# Designing a nanobody against mouse 5-hydroxyisourate hydrolase

Target, mouse 5-hydroxyisourate hydrolase: MATESSPLTTHVLDTASGLPAQGLCLRLSRLEAPCQQWMELRTSYTNLDGRCPGLLTPSQIKPGTYKLFFDTERYWKERGQESFYPYVEVVFTITKETQKFHVPLLLSPWSYTTYRGS

Starting nanobody: EVQLVESGGGLVQPGGSLRLSCAASRFDDSIKLLYWVRQAPGKGLEWVSEIVTASGTTKYPDSVKGRFTISRDNAKNTLYLQMNSLRPEDTAVYYCAAVVSYEDEDGDWHPKIYRGQGTLVTVSS

In silico complex, binder last:
Amino acid sequence: MATESSPLTTHVLDTASGLPAQGLCLRLSRLEAPCQQWMELRTSYTNLDGRCPGLLTPSQIKPGTYKLFFDTERYWKERGQESFYPYVEVVFTITKETQKFHVPLLLSPWSYTTYRGS
Amino acid sequence: EVQLVESGGGLVQPGGSLRLSCAASRFDDSIKLLYWVRQAPGKGLEWVSEIVTASGTTKYPDSVKGRFTISRDNAKNTLYLQMNSLRPEDTAVYYCAAVVSYEDEDGDWHPKIYRGQGTLVTVSS
């Protein structure tokens, strides 16, 4: 049976291999007042489908600004590939705690792309 | 499903040029990325160029920047790779690829990669 629906999901594809990016380290943070400091909420690794179940629980969701940090250089180094970016960060704002948010990442050694999902 | 068919490969001398074409069965909003990868003999896949369909942004690794140009013609459902100043190390099978993402009936997004059969480019004197 599928994992309980998470309000925040991601999906990482390795466009060079043509497969989901398994084993990519992600760190999720939320911007906290008053000093605009990032508070790390979770560190996780993508599974064989390129996803991280349970990134943010329903009880944790709040309107606010979030950051997903992707440790992409380590991912490529482990696969023997030179890469350009030391890491990738995607910053986004959640304004409605009742809707799902999907943050996809299309990853190659010298490029990354994200697009609006949900 | 997207079908991709590459053409335009062949034998060329160093310093020469070739234009690869990739005919796609469709170009619609579900396609998020169009790109080229290549595989040199005895090596793994190497990402070569991409165009982000929503913005038209193109990107290249340093190994081909300034020599290769990706473009597309939406009226013809065709992706192109113009390769200039070719070198022996550019010898490879070149594959056209697309990332397609669609929303299912449960509201989940499902990206998938489609790749063609490839076209051989040989750069040799």
């Amino acid at each position: 049976m599928a994992t309980e629906s998470s309000p925040l999901t991601t999906h990482v594809l390795d466009t060079a291999s043509g497969l989901p990016a398994q084993g990519l380290c992600l760190r999720l943070s939320r911007l906290e007042a008053p000093c605009q400091q990032w508070m790390e909420l979770r560190t996780s690794y993508t599974n064989l489908d390129g996803r991280c179940p349970g990134l943010l629980t329903p009880s944790q969701i709040k309107p606010g600004t979030y950051k997903l940090f992707f440790d992409t250089e380590r991912y490529w180094k482990e696969r023997g590939q030179e890469s350009f970016y030391p890491y990738v960060e995607v910053v986004f704002t959640i304004t409605k705690e009742t809707q799902k948010f999907h943050v996809p990442l299309l990853l190659s050694p010298w490029s990354y792309t994200t697009y609006r999902g949900s | 499903e997207v079908q991709l068919v590459e053409s335009g490969g062949g034998l060329v001398q160093p310093g020469g040029s070739l234009r690869l074409s990739c005919a796609a069965s469709r170009f619609d909003d579900s396609i998020k990325l169009l790109y080229w990868v290549r595989q040199a003999p005895g090596k793994g896949l190497e990402w070569v160029s991409e165009i982000v369909t929503a913005s038209g942004t193109t990107k290249y690794p340093d190994s081909v920047k300034g020599r290769f140009t990706i473009s597309r013609d939406n009226a013809k459902n065709t992706l192109y790779l113009q390769m200039n100043s070719l070198r022996p190390e550019d010898t490879a099978v070149y594959y056209c690829a697309a990332v397609v993402s669609y929303e299912d009936e449960d509201g989940d997004w499902h990206p998938k990669i489609y790749r063609g059969q490839g076209t051989l480019v040989t750069v040799s004197s």

The site spanned several target strands and adjoining loops. The nanobody's third binding loop, CDR3, lay against target H11, L13, L106 and the tail around Y115. CDR1 reached target T15, L106 and Y115, CDR2 met S111 through T113, and framework residues covered A16, S17 and W110. Residues are numbered sequentially along each chain, without an antibody numbering scheme.

All structures and outcomes here came from computation, not laboratory measurement. Each candidate was built on, and compared with, the best design so far, called the baseline.

1. E50N in CDR2 left predicted binding about the same. The glutamate had hydrogen-bonded to target S111 and T113, whereas the shorter, neutral asparagine reached only S111. Neither the charge nor the T113 bond seemed essential, and the baseline kept E50.

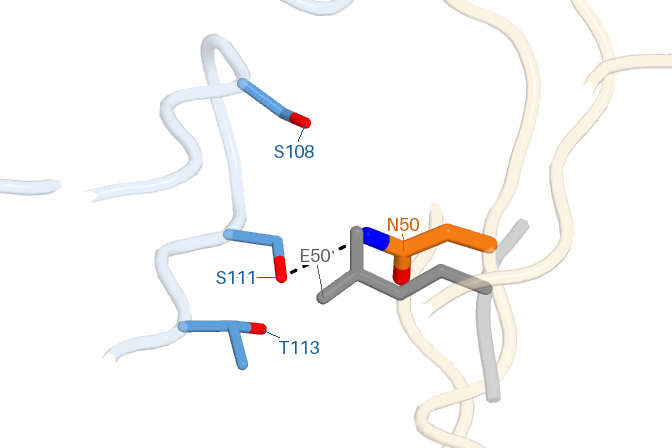
E50N near target S108, S111 and T113, with the old side chain in gray, the new one in orange and target residues in blue. The close-ups each come from a single predicted structure, whose polar contacts are dashed; some don't hold up in repeat predictions, and the text doesn't count them.

2. T57I in CDR2 probably made a poorer predicted binder. Neither side chain had lasting contact with the target. Elsewhere, hydrogen bonds from binder E50 to target T113 and binder S101 to target Y115 disappeared, so any effect was presumably indirect. T57 stayed.

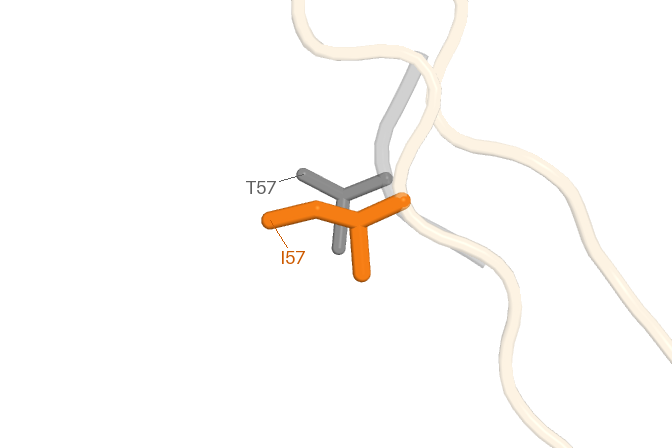
T57I, with no target residue near enough to draw.

3. K59H in CDR2 and V99W in CDR3 together were predicted to bind far worse. K59 had contacted target S111 and the Y112 backbone, while V99 rested on target L106. The candidate could not be placed reliably, leaving no new contacts to interpret. Bulky tryptophan may have crowded the interface, but neither replacement was tested alone. Both were dropped.

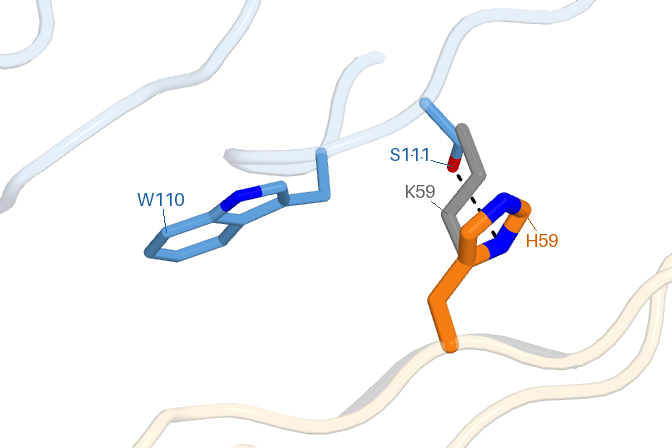
K59H near target W110 and S111, with the old binder superimposed on the new pose.

4. With S101V in CDR3, the modelled interface improved. Serine had touched and hydrogen-bonded to target Y115, yet valine made no consistent contact, so local interactions did not explain the gain. Farther away, binder W47 picked up target A16 and P109, and the binder's L45 backbone bonded to target Q81. This became the baseline.

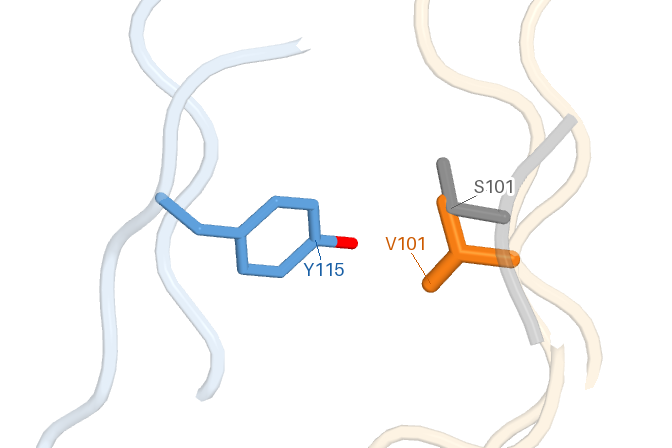
S101V beside target Y115.

5. V101R and P111M, both in CDR3, underperformed in silico. Arginine reached target Y115, and methionine extended proline's contacts with target H11 and L13 to P104, L106 and Y115. However, binder L45 lost its bond to target Q81, and binder E50 its bond to S108. Broader local contact did not make a better interface, and the pair was discarded.

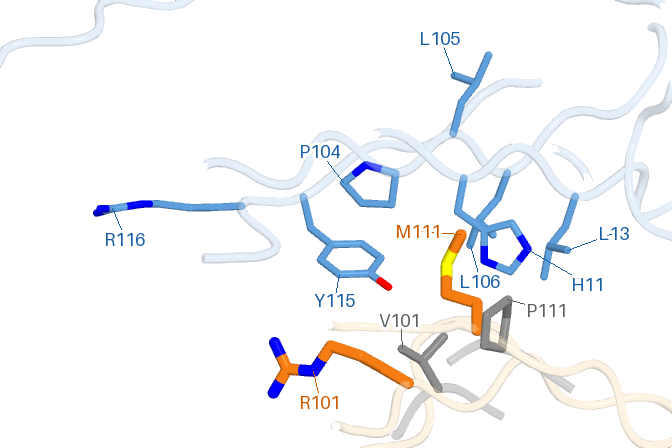
V101R and P111M among target H11, L13, P104, L106 and Y115.

6. P111M alone made little difference to predicted binding. Methionine again added target P104, L106 and Y115, while binder K32 and L45 lost contacts. The baseline stood, and the comparison suggested that arginine, alone or in combination, had caused the previous setback.

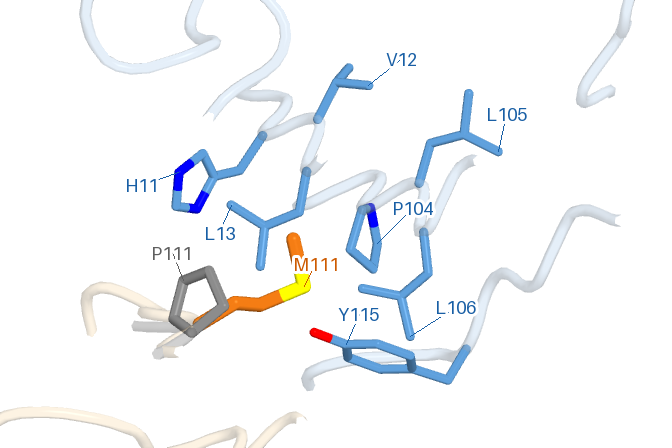
P111M with target H11, L13, P104, L106 and Y115.

7. V52I in CDR2 with E103I in CDR3 was predicted to boost binding. V52 had grazed target T113, and I52 only brushed S111 and T113. At binder position 103, isoleucine gave up glutamate's contact with target G117. These contacts offered no clear explanation, and neither replacement could be credited separately. Both were carried forward.

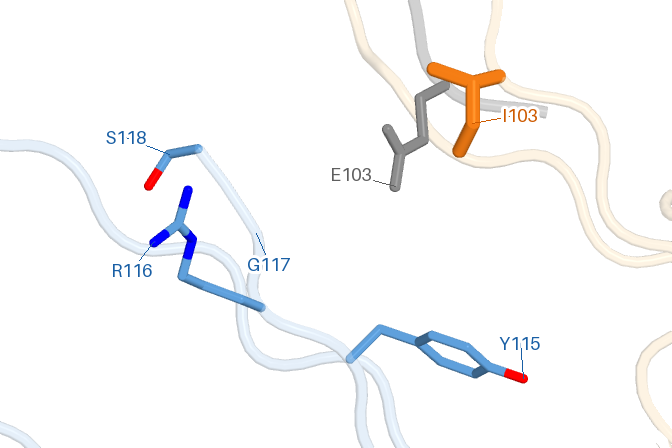
E103I near target Y115, R116, G117 and S118.

8. D28S in CDR1 performed about the same in silico. Neither aspartate nor serine engaged the target steadily, which may be why removing the charge mattered little. Binder K32 gained hydrogen bonds to target Y115 and S118 without evident benefit, and D28 remained.

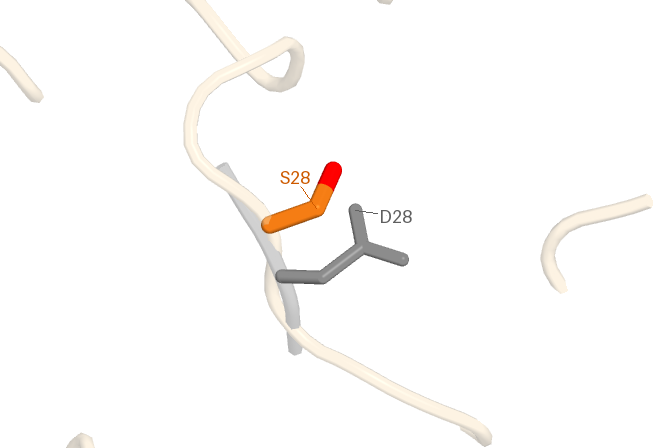
D28S, with no target residue within drawing range.

9. P111M, now on the baseline carrying I52 and I103, was predicted to bind worse. Methionine covered the same target patch as before, plus V12, but binder L33 lost target L106, P61 lost W110, and W109 lost P104. The larger side chain's effect apparently depended on the surrounding sequence. Proline was retained.

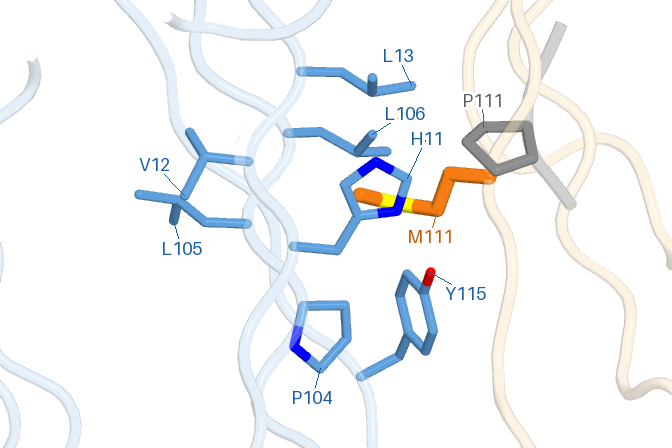
P111M amid target H11, V12, L13, P104, L106 and Y115.

10. K59L in CDR2 gave a far better predicted binder. Lysine had rested against target S111, whereas leucine lay on target W110, whose broad aromatic ring plausibly suited a nonpolar partner. The binder's W47 backbone also bonded to target Q81, and its P61 met target E82. The gain came despite binder E46 approaching the similarly negative E82. This candidate became the baseline.

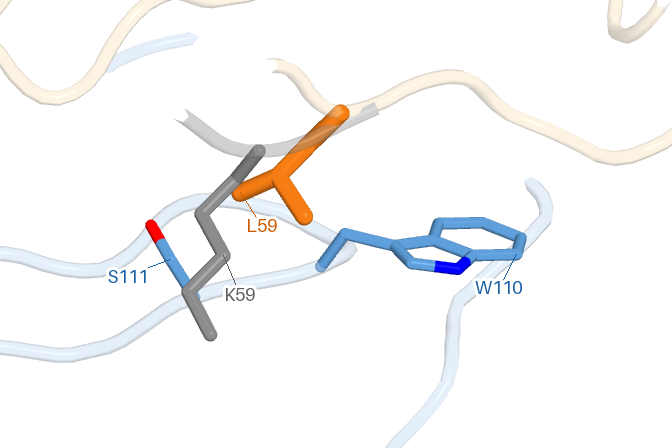
K59L beside target W110 and S111.

11. With W109L in CDR3, the modelled interface deteriorated sharply. In this baseline, tryptophan hydrogen-bonded to target H11 and nestled against H11, P104, L105, L106 and Y115. Leucine instead lay along the target's tail, from Y115 to G117, with a backbone bond to H102. It was probably too small to cover the original patch, and its side chain could donate no hydrogen bond. W109 stayed.

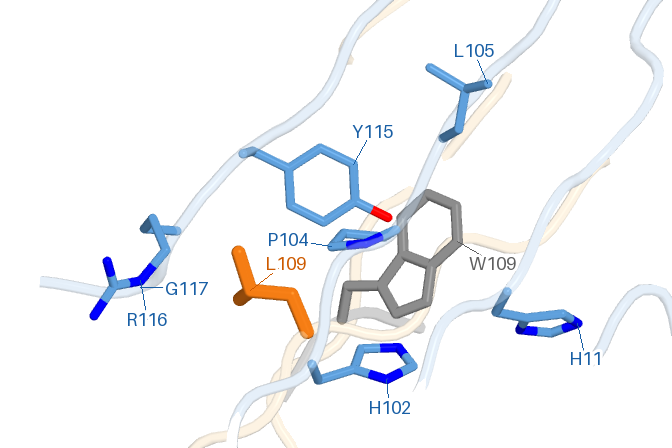
W109L with target H11, H102, P104, L105 and Y115 through G117.

12. V101L and P111E in CDR3 were predicted to diminish binding greatly. V101, which by now touched target Y115, gave way to a leucine against G117. Glutamate kept proline's contact with target L13 and hydrogen-bonded to H11, H102 and Y115, but the pose shifted and binder Y35 lost its bond to the target's T15 backbone. Burying a charge may have cost more than the new bonds repaid, although leucine could also have contributed. Neither was kept.

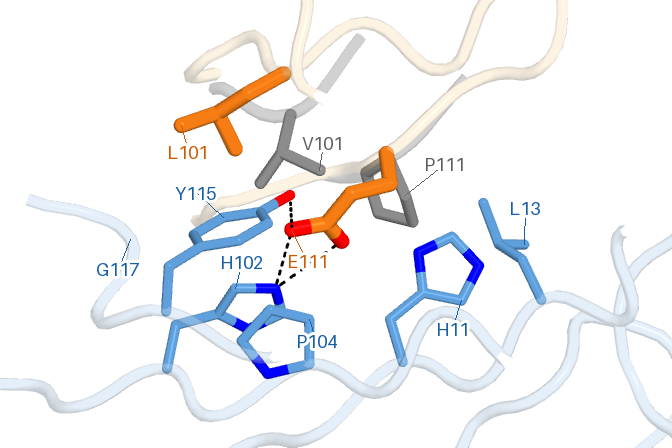
V101L and P111E near target H11, L13, H102, Y115 and G117, with the old binder overlaid on the new pose.

13. K32F in CDR1 with W109Y in CDR3 underperformed badly in silico. Phenylalanine reached target L106 and T113, where lysine had only skimmed Y115. Tyrosine, like leucine before it, left the target's H11 patch for the tail. An aromatic ring alone seemed insufficient at position 109, though K32F's share of the loss was unknown. The baseline was unchanged.

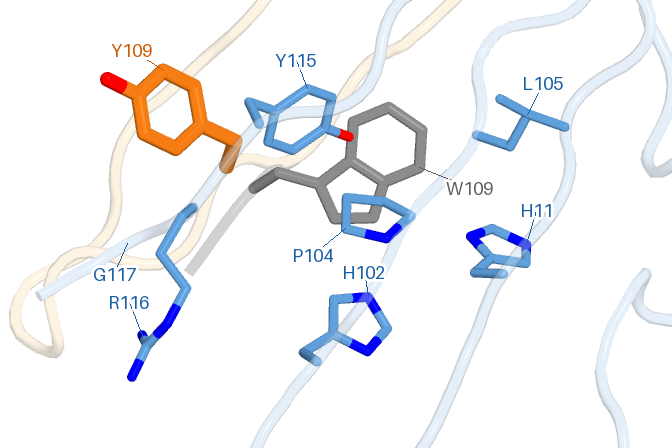
W109Y with target H11, P104, L105 and Y115 through G117.

14. D106Y and W109L in CDR3 made a far poorer predicted binder. Aspartate had lightly touched target S118, and tyrosine found no regular partner. Leucine again traded tryptophan's patch for the target's tail. Since W109L alone had been very costly, it could account for this result. Both were set aside.

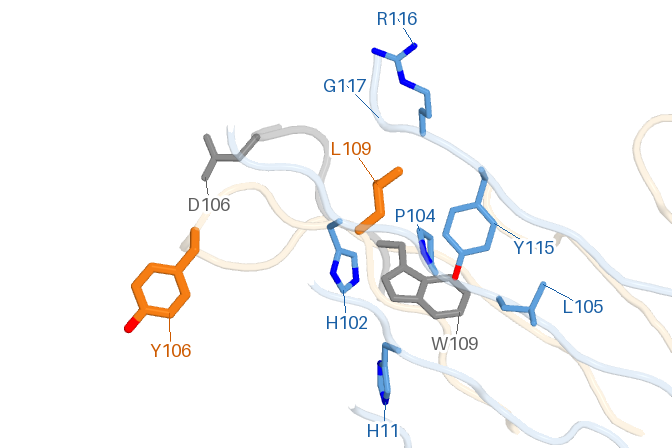
D106Y and W109L, with target H11, P104, L105 and Y115 through G117.

15. K32L in CDR1 was predicted to bind worse. It exchanged a glancing contact with target Y115 for faint ones with L106 and T113. Meanwhile, binder W109 lost its packing and hydrogen bond with target H11, and binder V101 left Y115, suggesting an indirect disturbance of CDR3. K32 remained.

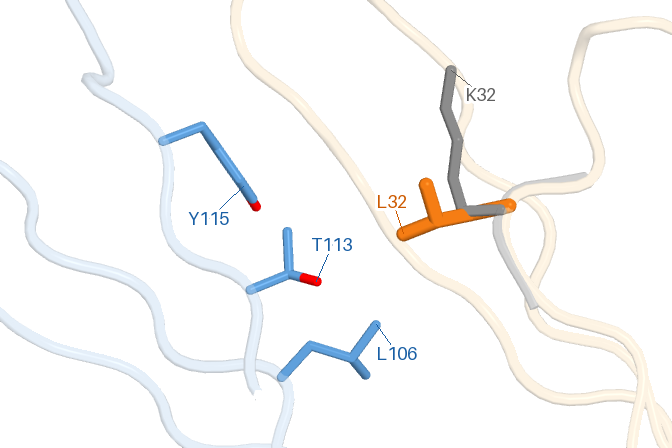
K32L near target L106, T113 and Y115.

16. L59K in CDR2 with V101A in CDR3 was predicted to bind much worse. The restored lysine only grazed target W110 and S111, and the small alanine lost valine's contact with target Y115. Losing leucine probably mattered, given candidate 10, but alanine's contribution could not be separated. Neither was adopted.

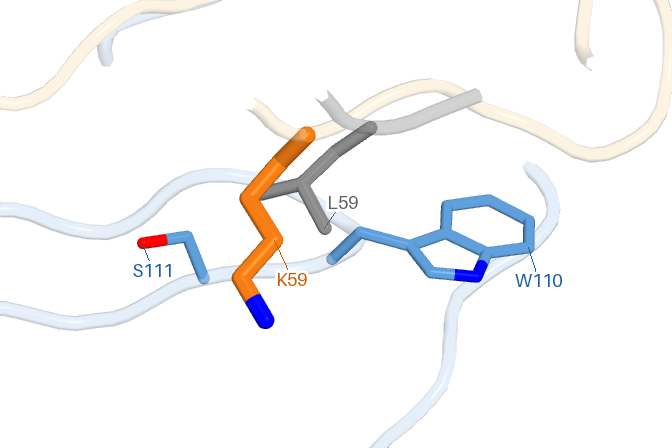
L59K beside target W110 and S111.

The best design was candidate 10, which carried V52I, K59L, S101V and E103I. It had a confidently modelled interface and was predicted to bind far better than the starting nanobody.

Final nanobody: EVQLVESGGGLVQPGGSLRLSCAASRFDDSIKLLYWVRQAPGKGLEWVSEIITASGTTLYPDSVKGRFTISRDNAKNTLYLQMNSLRPEDTAVYYCAAVVVYIDEDGDWHPKIYRGQGTLVTVSS

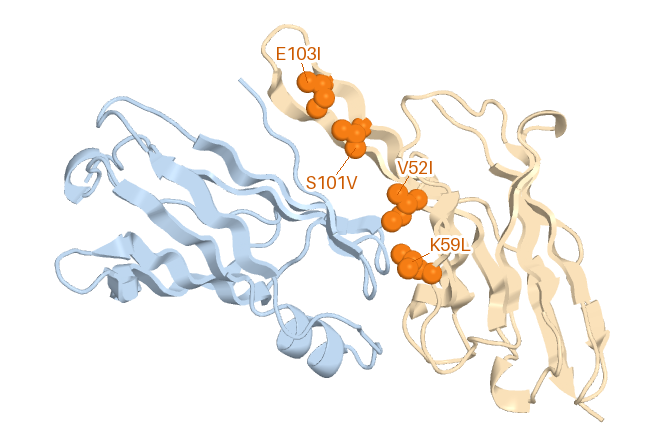
The final complex, with the target in pale blue, the binder in pale orange and side chains changed from the start as orange spheres.

Against this target, the predictions favored nonpolar packing at two patches. One took binder W109, whose large ring covered target P104 through L106 and Y115 while hydrogen-bonding to H11. The other was target W110, met by leucine at binder position 59 alongside W47 and P61. Supporting these, binder L33 and V99 covered target L106, P111 and I113 covered target L13, and the polar Y35 and E50 bonded to the target's T15 backbone and to S108 and S111, respectively. The predictions also favored valine at binder position 101 and, as a pair, isoleucines at 52 and 103.

They argued against a smaller side chain at binder position 109, lysine at 59 and leucine at 32. Arginine at 101 and glutamate at 111 also fared poorly, though only tested in pairs. Extra contacts alone were an unreliable guide: methionine at 111 touched more of the target than proline without ever improving predicted binding.